Minibinder design against proteasome assembly chaperone 3

The target was proteasome assembly chaperone 3 from Gastropoda, possibly a single domain of it.

Target sequence: MAASVDDTRSKFPVSTNQVAYEVNGIPSEIVVSQFTDKLFIVVTQYKKIGTVLQINKEVILDEMQQASTVYNIKVLLGKDEPLTHVIAKNLTSEINTNKQIILTVALKDSSPQTVKILKSLIKDCVC

Starting binder, the first template: VLILKLLIKKFKELVGKNKKLSKSEKREILSGFYRMVEVFKRFLDDDDDDDEDDEEYSEEEKEKVIRIFLDLLMEYINEFKEWANQ

Predicted starting complex, target first:
Amino acid sequence: MAASVDDTRSKFPVSTNQVAYEVNGIPSEIVVSQFTDKLFIVVTQYKKIGTVLQINKEVILDEMQQASTVYNIKVLLGKDEPLTHVIAKNLTSEINTNKQIILTVALKDSSPQTVKILKSLIKDCVC
Amino acid sequence: VLILKLLIKKFKELVGKNKKLSKSEKREILSGFYRMVEVFKRFLDDDDDDDEDDEEYSEEEKEKVIRIFLDLLMEYINEFKEWANQ
């Protein structure tokens, strides 16, 4: 009865995960909220929100079964530069979702090494 | 700021009054809400400032993002209401 409690009521569908980790000597925080229709992701190395982006991933298949992913990225707040899009793609590249992503990014260190570590931490919060 | 305080108070009451939820379930649901509220508060703190500097955010951009954050909080509350009625 206790360990086998009937779970006919589903779990509350919105989950929120948070990680605080020091990446290359810089305190970093990640917050992920998973809604039914979207993901809300915060990545910050400041006490500020930084840039806010809307990301939609589309997987395109040709008739020969080759898959490719297209990123539709809109900067809602902050500078819209090519580097902004590159960082957003890399941070979200390992998330397997068709949900819309709302991403906020405030990095002191945008080096490839730091982005690689943050990308892995984000994946862990989603899974 | 006043709207955020009202949302927090009303959601806390809504969750607390639910007799079908365990104390642990209530705490988990409220904790997720409060983490999102903390993010919103950080954005509001960033909004302190300097109206002469165009390199900061325009008022239109700030208002748009504030609406997005409020919509996220409202969606959380609505998901709870719909889920709790099942």

All structures and binding effects described here were computed, and none was measured.

1. For the Glu25→Asn, Asp46→Gln mutant, predicted binding to the target was essentially unchanged. Both sites lay in the binder's second helix. Asn25 gave up the salt bridge to target Arg9, while Gln46 hydrogen-bonded to the backbone of target Ile49 and Gly50, where the shorter aspartate had only grazed Lys47 and Lys48. Loss and gain may have cancelled, and the template stayed.

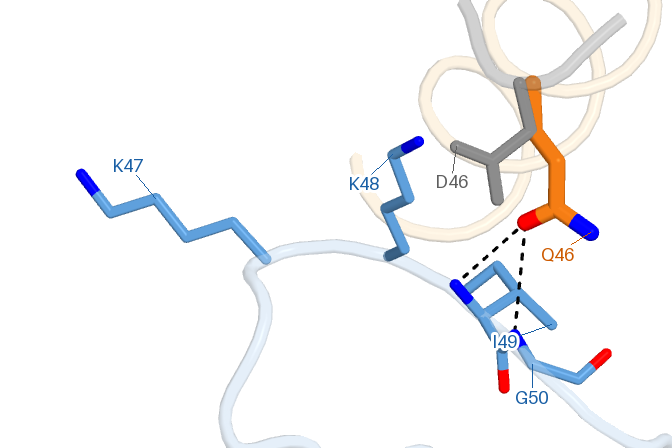
Asp46→Gln beside target Lys47, Lys48, Ile49 and Gly50, with the old side chain gray, the new one orange and target residues blue. These views use one predicted model apiece and draw its polar contacts as dashes; only those that persist from model to model count as bonds in the text.

2. The binder with Arg35→Gln and Val39→Ile was a predicted hit comparable to the template, and was not kept. Gln35, in helix 2, still rested on target Thr16 but lacked arginine's hydrogen bond to that backbone and its contact with Gln18. Ile39 stayed on target Val42 and traded Phe40 for Val31, so this greasy strand surface seemed to accept either branched side chain.

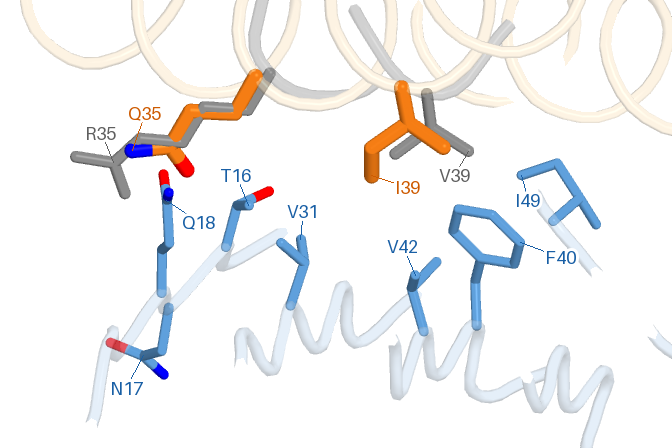
Val39→Ile and Arg35→Gln with target Thr16, Gln18, Val31, Phe40 and Val42.

3. The Tyr57→Leu, Glu79→Thr mutant was predicted to bind about as well as the template, which remained. In the binder loop between helices 2 and 3, Leu57 lost the hydrogen bond to the target's Gly50 backbone but preserved nonpolar contact with Leu77. In helix 3, Thr79 gave up a hydrogen bond to target Thr36 and lay against Phe12 and Pro13 as well as Val14. Neither hydrogen bond appeared essential.

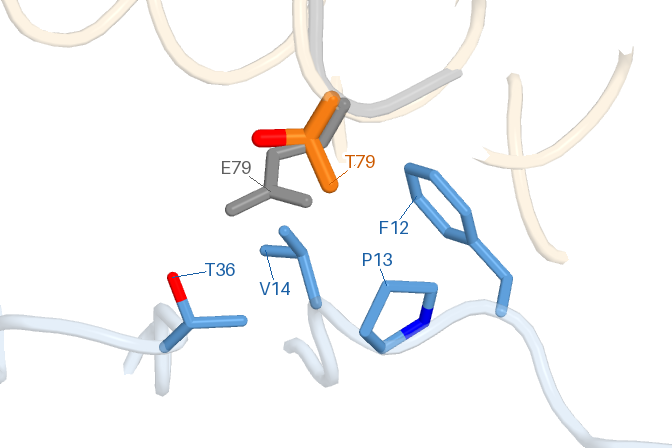
Glu79→Thr with target Phe12, Pro13, Val14 and Thr36.

4. With Leu21→Ile and Glu61→Asp, modelled binding stayed level, and neither mutation was adopted. Binder loop residue 21 only brushed target Arg9 in either form. In helix 3, Glu61 had leaned on target Leu77, whereas the shorter Asp61 scarcely reached Leu76 and Leu77. That packing probably contributed little.

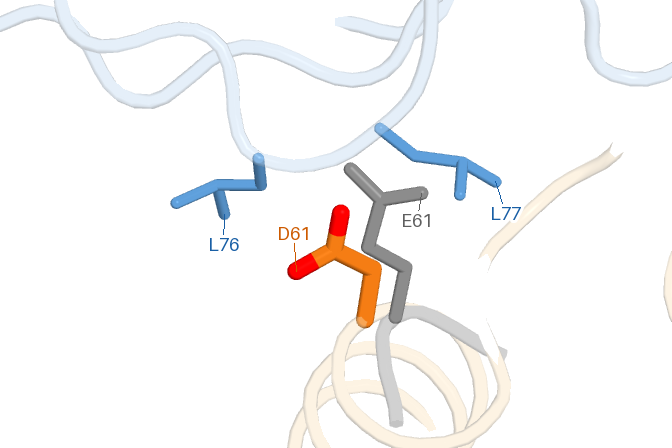
Glu61→Asp near target Leu76 and Leu77.

5. Leu21→Val with Phe80→Tyr gave a comparable predicted hit, leaving the template in place. Val21 remained at the fringe near target Arg9, and the Tyr80 ring in helix 3 met target Phe12 as phenylalanine had. Binder Phe40 picked up the target's own Phe40, and binder Glu79 bonded to the backbone of target Thr36, without evident benefit.

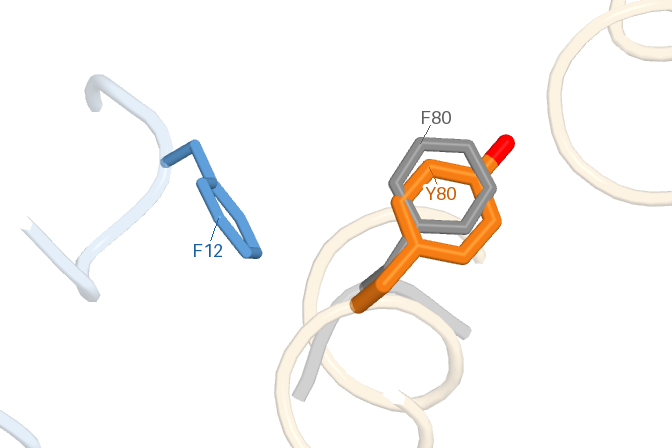
Phe80→Tyr beside target Phe12.

6. The Gly16→Lys, Glu75→Ser mutant was expected to bind much like the template and was set aside. Position 16, in the binder's first helix, had no stable target contact either way. Glu75, in helix 3, had paired with target Lys38 while sitting near the like-charged Asp37. Serine kept contact with target Phe35 and hydrogen-bonded to Lys38, perhaps shedding an attraction and a repulsion together.

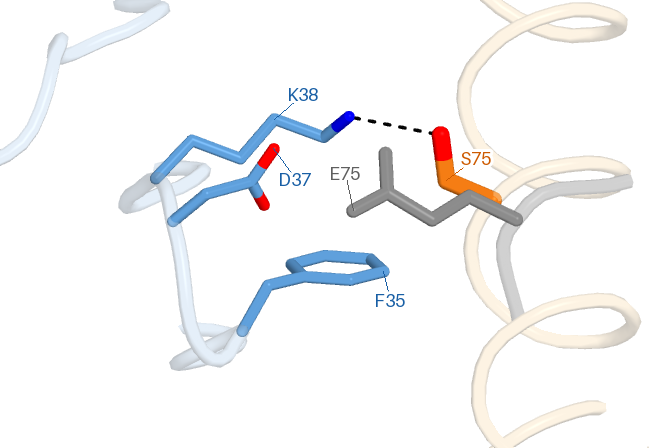
Glu75→Ser with target Phe35, Asp37 and Lys38.

7. For the Phe69→Leu, Trp83→Gln mutant, predicted binding deteriorated sharply, and the template stood. Both sites were in helix 3, and Leu69 still met target Phe40. Trp83 had spread across the target loop from Arg9 to Pro13 and hydrogen-bonded to the Ser10 backbone. Gln83 covered only Lys11 to Pro13, bonding to the Lys11 backbone instead. Losing the broad indole surface was a plausible cause, though the smaller residue at 69 may have shared the blame.

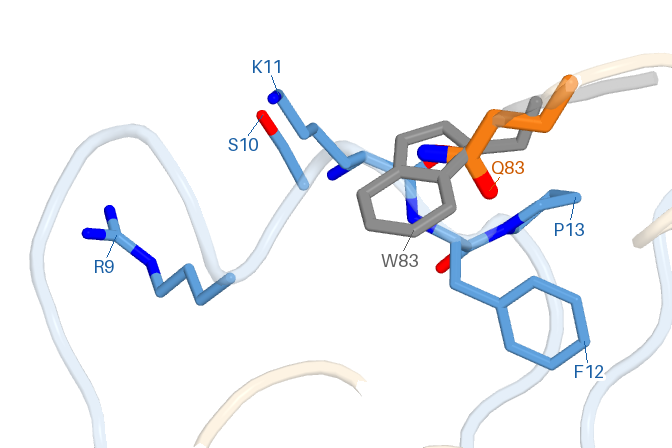
Trp83→Gln along the target loop from Arg9 to Pro13.

8. The binder with Tyr57→Ala and Trp83→Gln was a weaker predicted hit than the template and was dropped. Ala57 lost the bond to the target's Gly50 backbone and hardly reached Leu77, which leucine had still covered. Gln83 kept only a hydrogen bond to the target's Lys11 backbone. Two large nonpolar surfaces had gone at once, so their costs could not be separated.

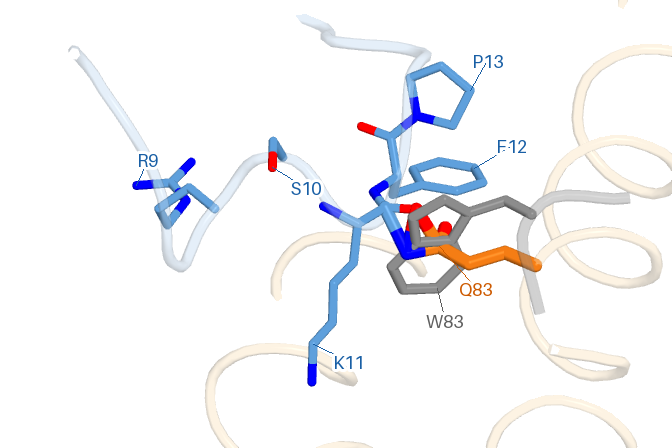
Trp83→Gln beside target Arg9, Ser10, Lys11, Phe12 and Pro13.

9. The Ile68→Leu, Tyr76→Phe mutant was predicted to bind about equally well, so the template continued. In helix 3, Leu68 settled against target Ile102, whereas isoleucine had skimmed Leu76. Binder Phe76 retained tyrosine's contacts with target Phe12, Val14 and Phe35, suggesting that this hydrophobic cluster used the ring and had little need of the hydroxyl.

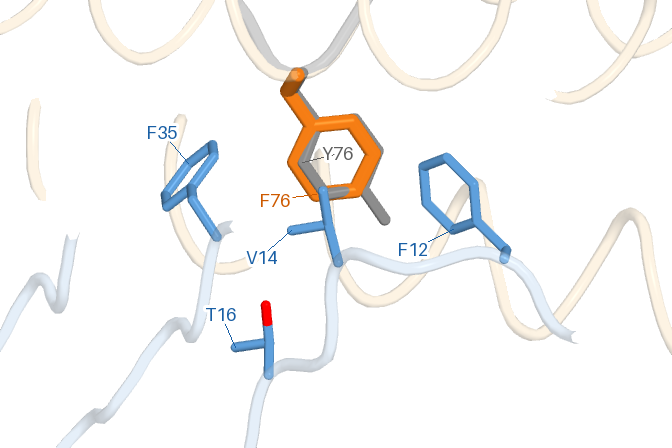
Tyr76→Phe among target Phe12, Val14, Thr16 and Phe35.

10. With Arg42→Met and Leu72→Val, computed binding persisted about unchanged, and neither was retained. Arg42, in helix 2, had formed a salt bridge with target Glu29 and lain on Ile49, while uncharged Met42 met Lys47 instead. Val72, in helix 3, lost target Lys38 but still reached Phe35 and Phe40. The salt bridge looked dispensable, although a new contact between binder Phe69 and target Ile49 may have compensated.

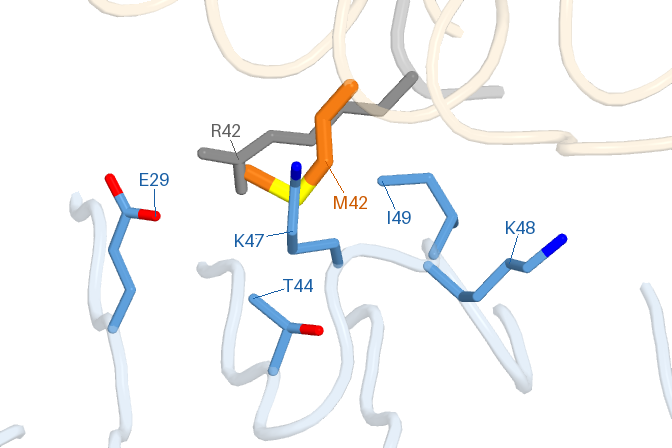
Arg42→Met with target Glu29, Thr44, Lys47, Lys48 and Ile49.

11. Glu28→Asp with Asp46→Tyr made a predicted hit on a par with the template, which was kept. Shortening the acid at 28 in helix 2 broke its salt bridge with target Lys11. Tyr46 lay against target Lys48, which aspartate had only grazed. Exposed salt bridges are often worth little, and these changes may have been small or offsetting.

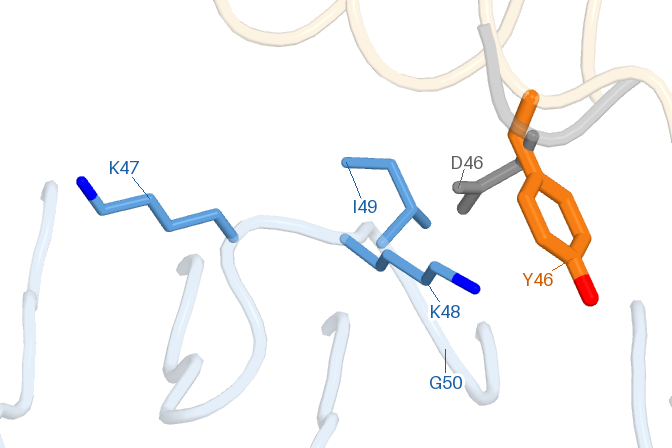
Asp46→Tyr beside target Lys47, Lys48, Ile49 and Gly50.

12. The Ile29→Tyr, Trp83→Arg mutant was predicted to bind worse and was discarded. Tyr29, in helix 2, added target Pro13 to isoleucine's contact with Phe12. Arg83, however, made only glancing contact with target Lys11 and Phe12, and binder Tyr76 and Phe80 both lost Phe12. A cation may have suited this basic loop poorly, or the bulkier Tyr29 may have disturbed the cluster.

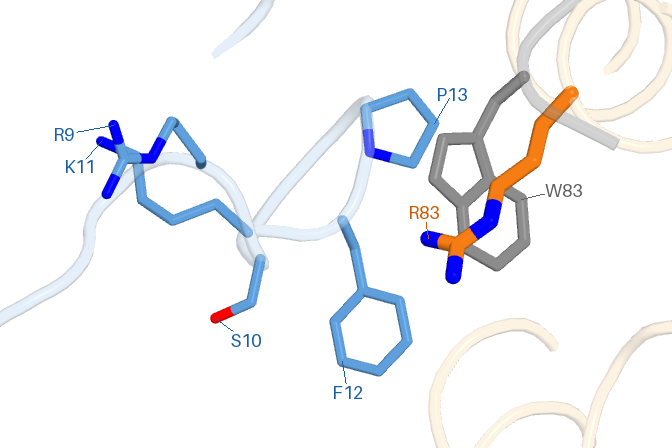
Trp83→Arg near the target loop from Arg9 to Pro13.

13. For the Phe80→Met, Trp83→Met mutant, predicted binding held roughly steady, and the template was unchanged. Met80 kept target Phe12, while Met83 covered Lys11 and Phe12 without tryptophan's wider reach or backbone hydrogen bond. Binder Phe11 also joined in on target Phe12. Set against the glutamine and arginine mutants, this suggested that nonpolar character at 83 mattered more than the indole itself.

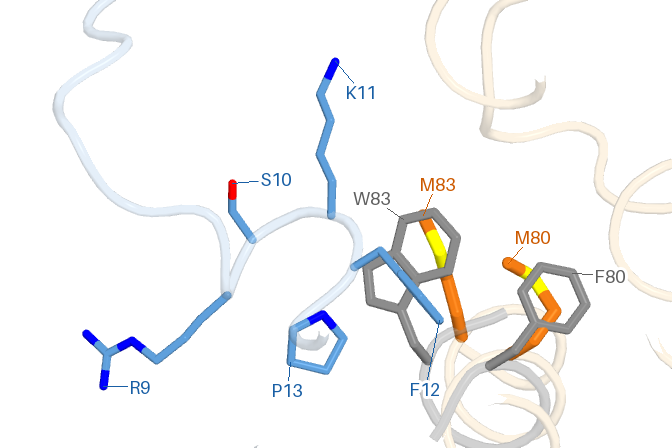
Trp83→Met and Phe80→Met along target Arg9 to Pro13.

14. The binder with Glu56→Tyr and Glu61→Lys was a stronger predicted hit and became the template. Loop residue Glu56 had made no lasting contact, but Tyr56 lay against target Gly78 and Lys79 and formed a main-chain hydrogen bond with Gly78. Lys61 had only a faint hold on target Leu76 and Leu77, less than glutamate's on Leu77. Binder Tyr57 gained target Gly78, Asp46 gained Ile49, and Phe69 gained Thr104. Anchoring of the loop was a likely explanation, but removing negative charge near target Lys79 may also have helped, and neither mutation was tested alone.

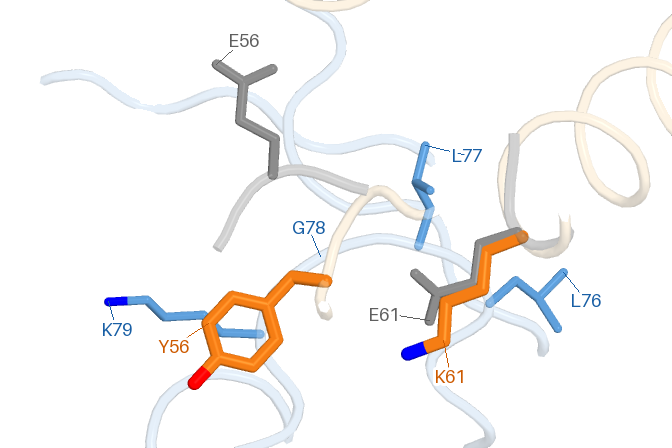
Glu56→Tyr and Glu61→Lys with target Leu76, Leu77, Gly78 and Lys79, the old binder laid onto the new pose.

15. The Gly32→Ile, Lys61→Leu mutant was predicted to bind far worse than the new template, which stayed. In helix 2, glycine had just brushed target Thr16, and Ile32 did little more with Val14 and Thr16. Leu61 settled on target Leu77, yet binder Tyr56 lost both its packing and its hydrogen bond with Gly78, and Asp46 left Ile49. Either bulk at 32 or the new contact at 61 could have shifted the binder and loosened its loop.

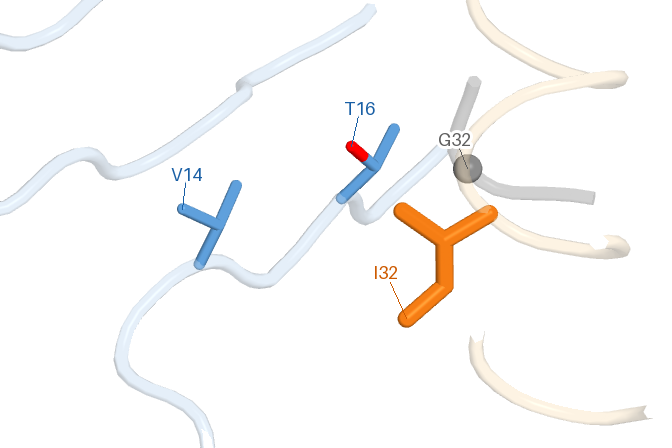
Gly32→Ile near target Val14 and Thr16.

16. With Leu72→His and Gln86→Arg, modelled binding deteriorated, and both were rejected. His72 met the same target residues as leucine (Phe35, Lys38 and Phe40), but its polar ring probably suited the two phenyl groups less well than leucine or valine. At the binder's C-terminus, Arg86 lost a faint contact with target Arg9 and Ser10 and brought positive charge toward that basic loop. Binder Glu25 also lost its salt bridge to Arg9, and Glu79 its hydrogen bond to target Thr36.

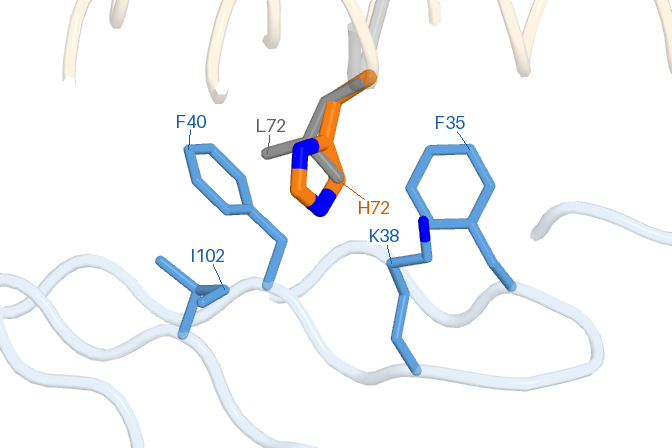
Leu72→His among target Phe35, Lys38, Phe40 and Ile102.

17. Gly32→Asn with Tyr57→Ser gave a weaker predicted hit and was not carried forward. Asn32 gained packing on target Thr16, but Ser57 kept none of tyrosine's contacts with target Ile49, Gly50, Leu77 and Gly78. Neighbouring Tyr56 lost its main-chain bond to Gly78, and binder Met36 left target Ser33. The result fitted a need for bulk at 57, though a side chain at 32 may again have been costly.

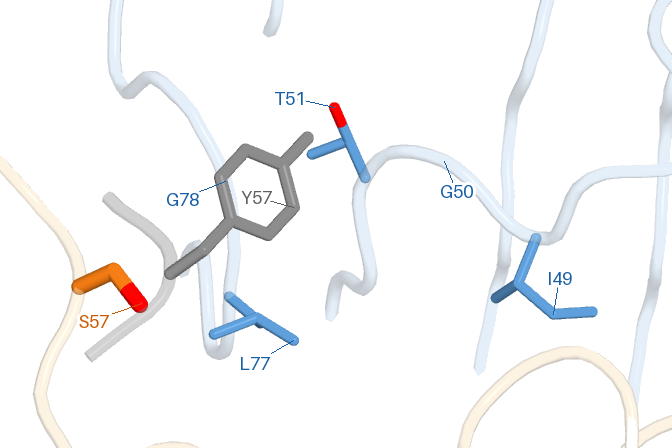
Tyr57→Ser with target Ile49, Gly50, Thr51, Leu77 and Gly78.

18. The Phe43→Met, Glu75→Lys mutant was predicted to bind about as well as the template, which was retained. Met43, in helix 2, kept target Ile49 and exchanged Lys48 for Val42 and Thr104. Lys75 stayed on target Phe35 and switched its salt bridge from Lys38 to Asp37. With opposite charges side by side on the target, either sign at 75 could apparently find a partner.

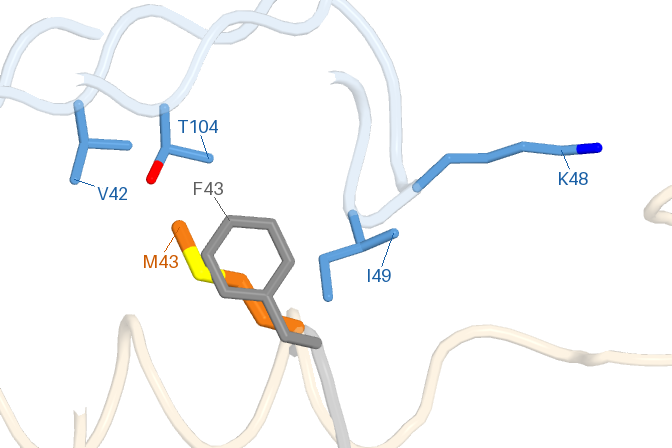
Phe43→Met with target Val42, Lys48, Ile49 and Thr104.

19. For the Asp47→Ala, Phe80→Tyr mutant, predicted binding improved, and it became the template. Residue 47, in helix 2, had no stable target contact in either form, and Tyr80 rested on target Phe12 as before, so the contacts did not explain the gain. Phe80→Tyr had brought no evident benefit in mutant 5, albeit with another partner mutation and template. Alanine may have steadied the helix or eased repulsion within the binder's acidic stretch.

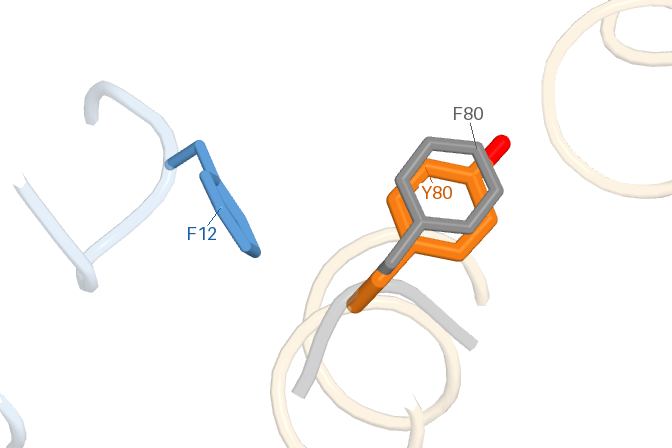
Phe80→Tyr against target Phe12.

This last template was the best design overall. It carried Asp47→Ala, Glu56→Tyr, Glu61→Lys and Phe80→Tyr, had a confidently modelled interface, and was predicted to bind far better than the starting binder.

Final sequence: VLILKLLIKKFKELVGKNKKLSKSEKREILSGFYRMVEVFKRFLDDADDDDEDDEYYSEEKKEKVIRIFLDLLMEYINEYKEWANQ

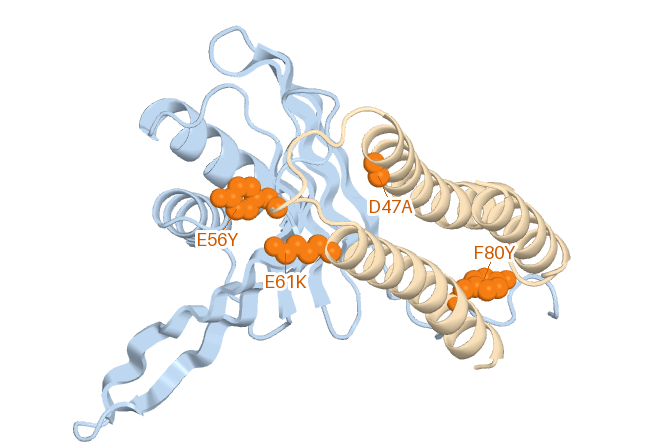
The whole final complex, with the target pale blue, the binder pale orange and side chains that differ from the start as orange spheres.

The predictions favored nonpolar cover over the target's exposed hydrophobic residues. Binder Ile29, Tyr76, Tyr80 and Trp83 surrounded target Phe12, with phenylalanine tolerated at 76 and methionine at 80 and 83. Binder Met36, Val39, Phe69 and Leu72 covered the region around target Phe35, Phe40 and Val42, and positions 39 and 72 accepted other aliphatic side chains. Binder Phe43 and Val65 lay on target Leu77, with Phe43 also reaching Ile49.

The predictions also favored a binder loop seated on target Leu77 to Lys79, with Tyr56 bonded to Gly78 through its main chain and a large hydrophobic residue at 57. Lys61, and Ala47 with Tyr80, accompanied the predicted gains without clear contact explanations. Salt bridges from binder positions 25, 28, 42 and 75 appeared replaceable.

The choices to avoid, on these predictions, were glutamine or arginine at binder position 83, alanine or serine at 57, histidine at 72, and isoleucine or asparagine in place of Gly32. Each was seen only in double mutants, so the partners Leu69, Tyr29, Arg86 and Leu61 also remained suspect.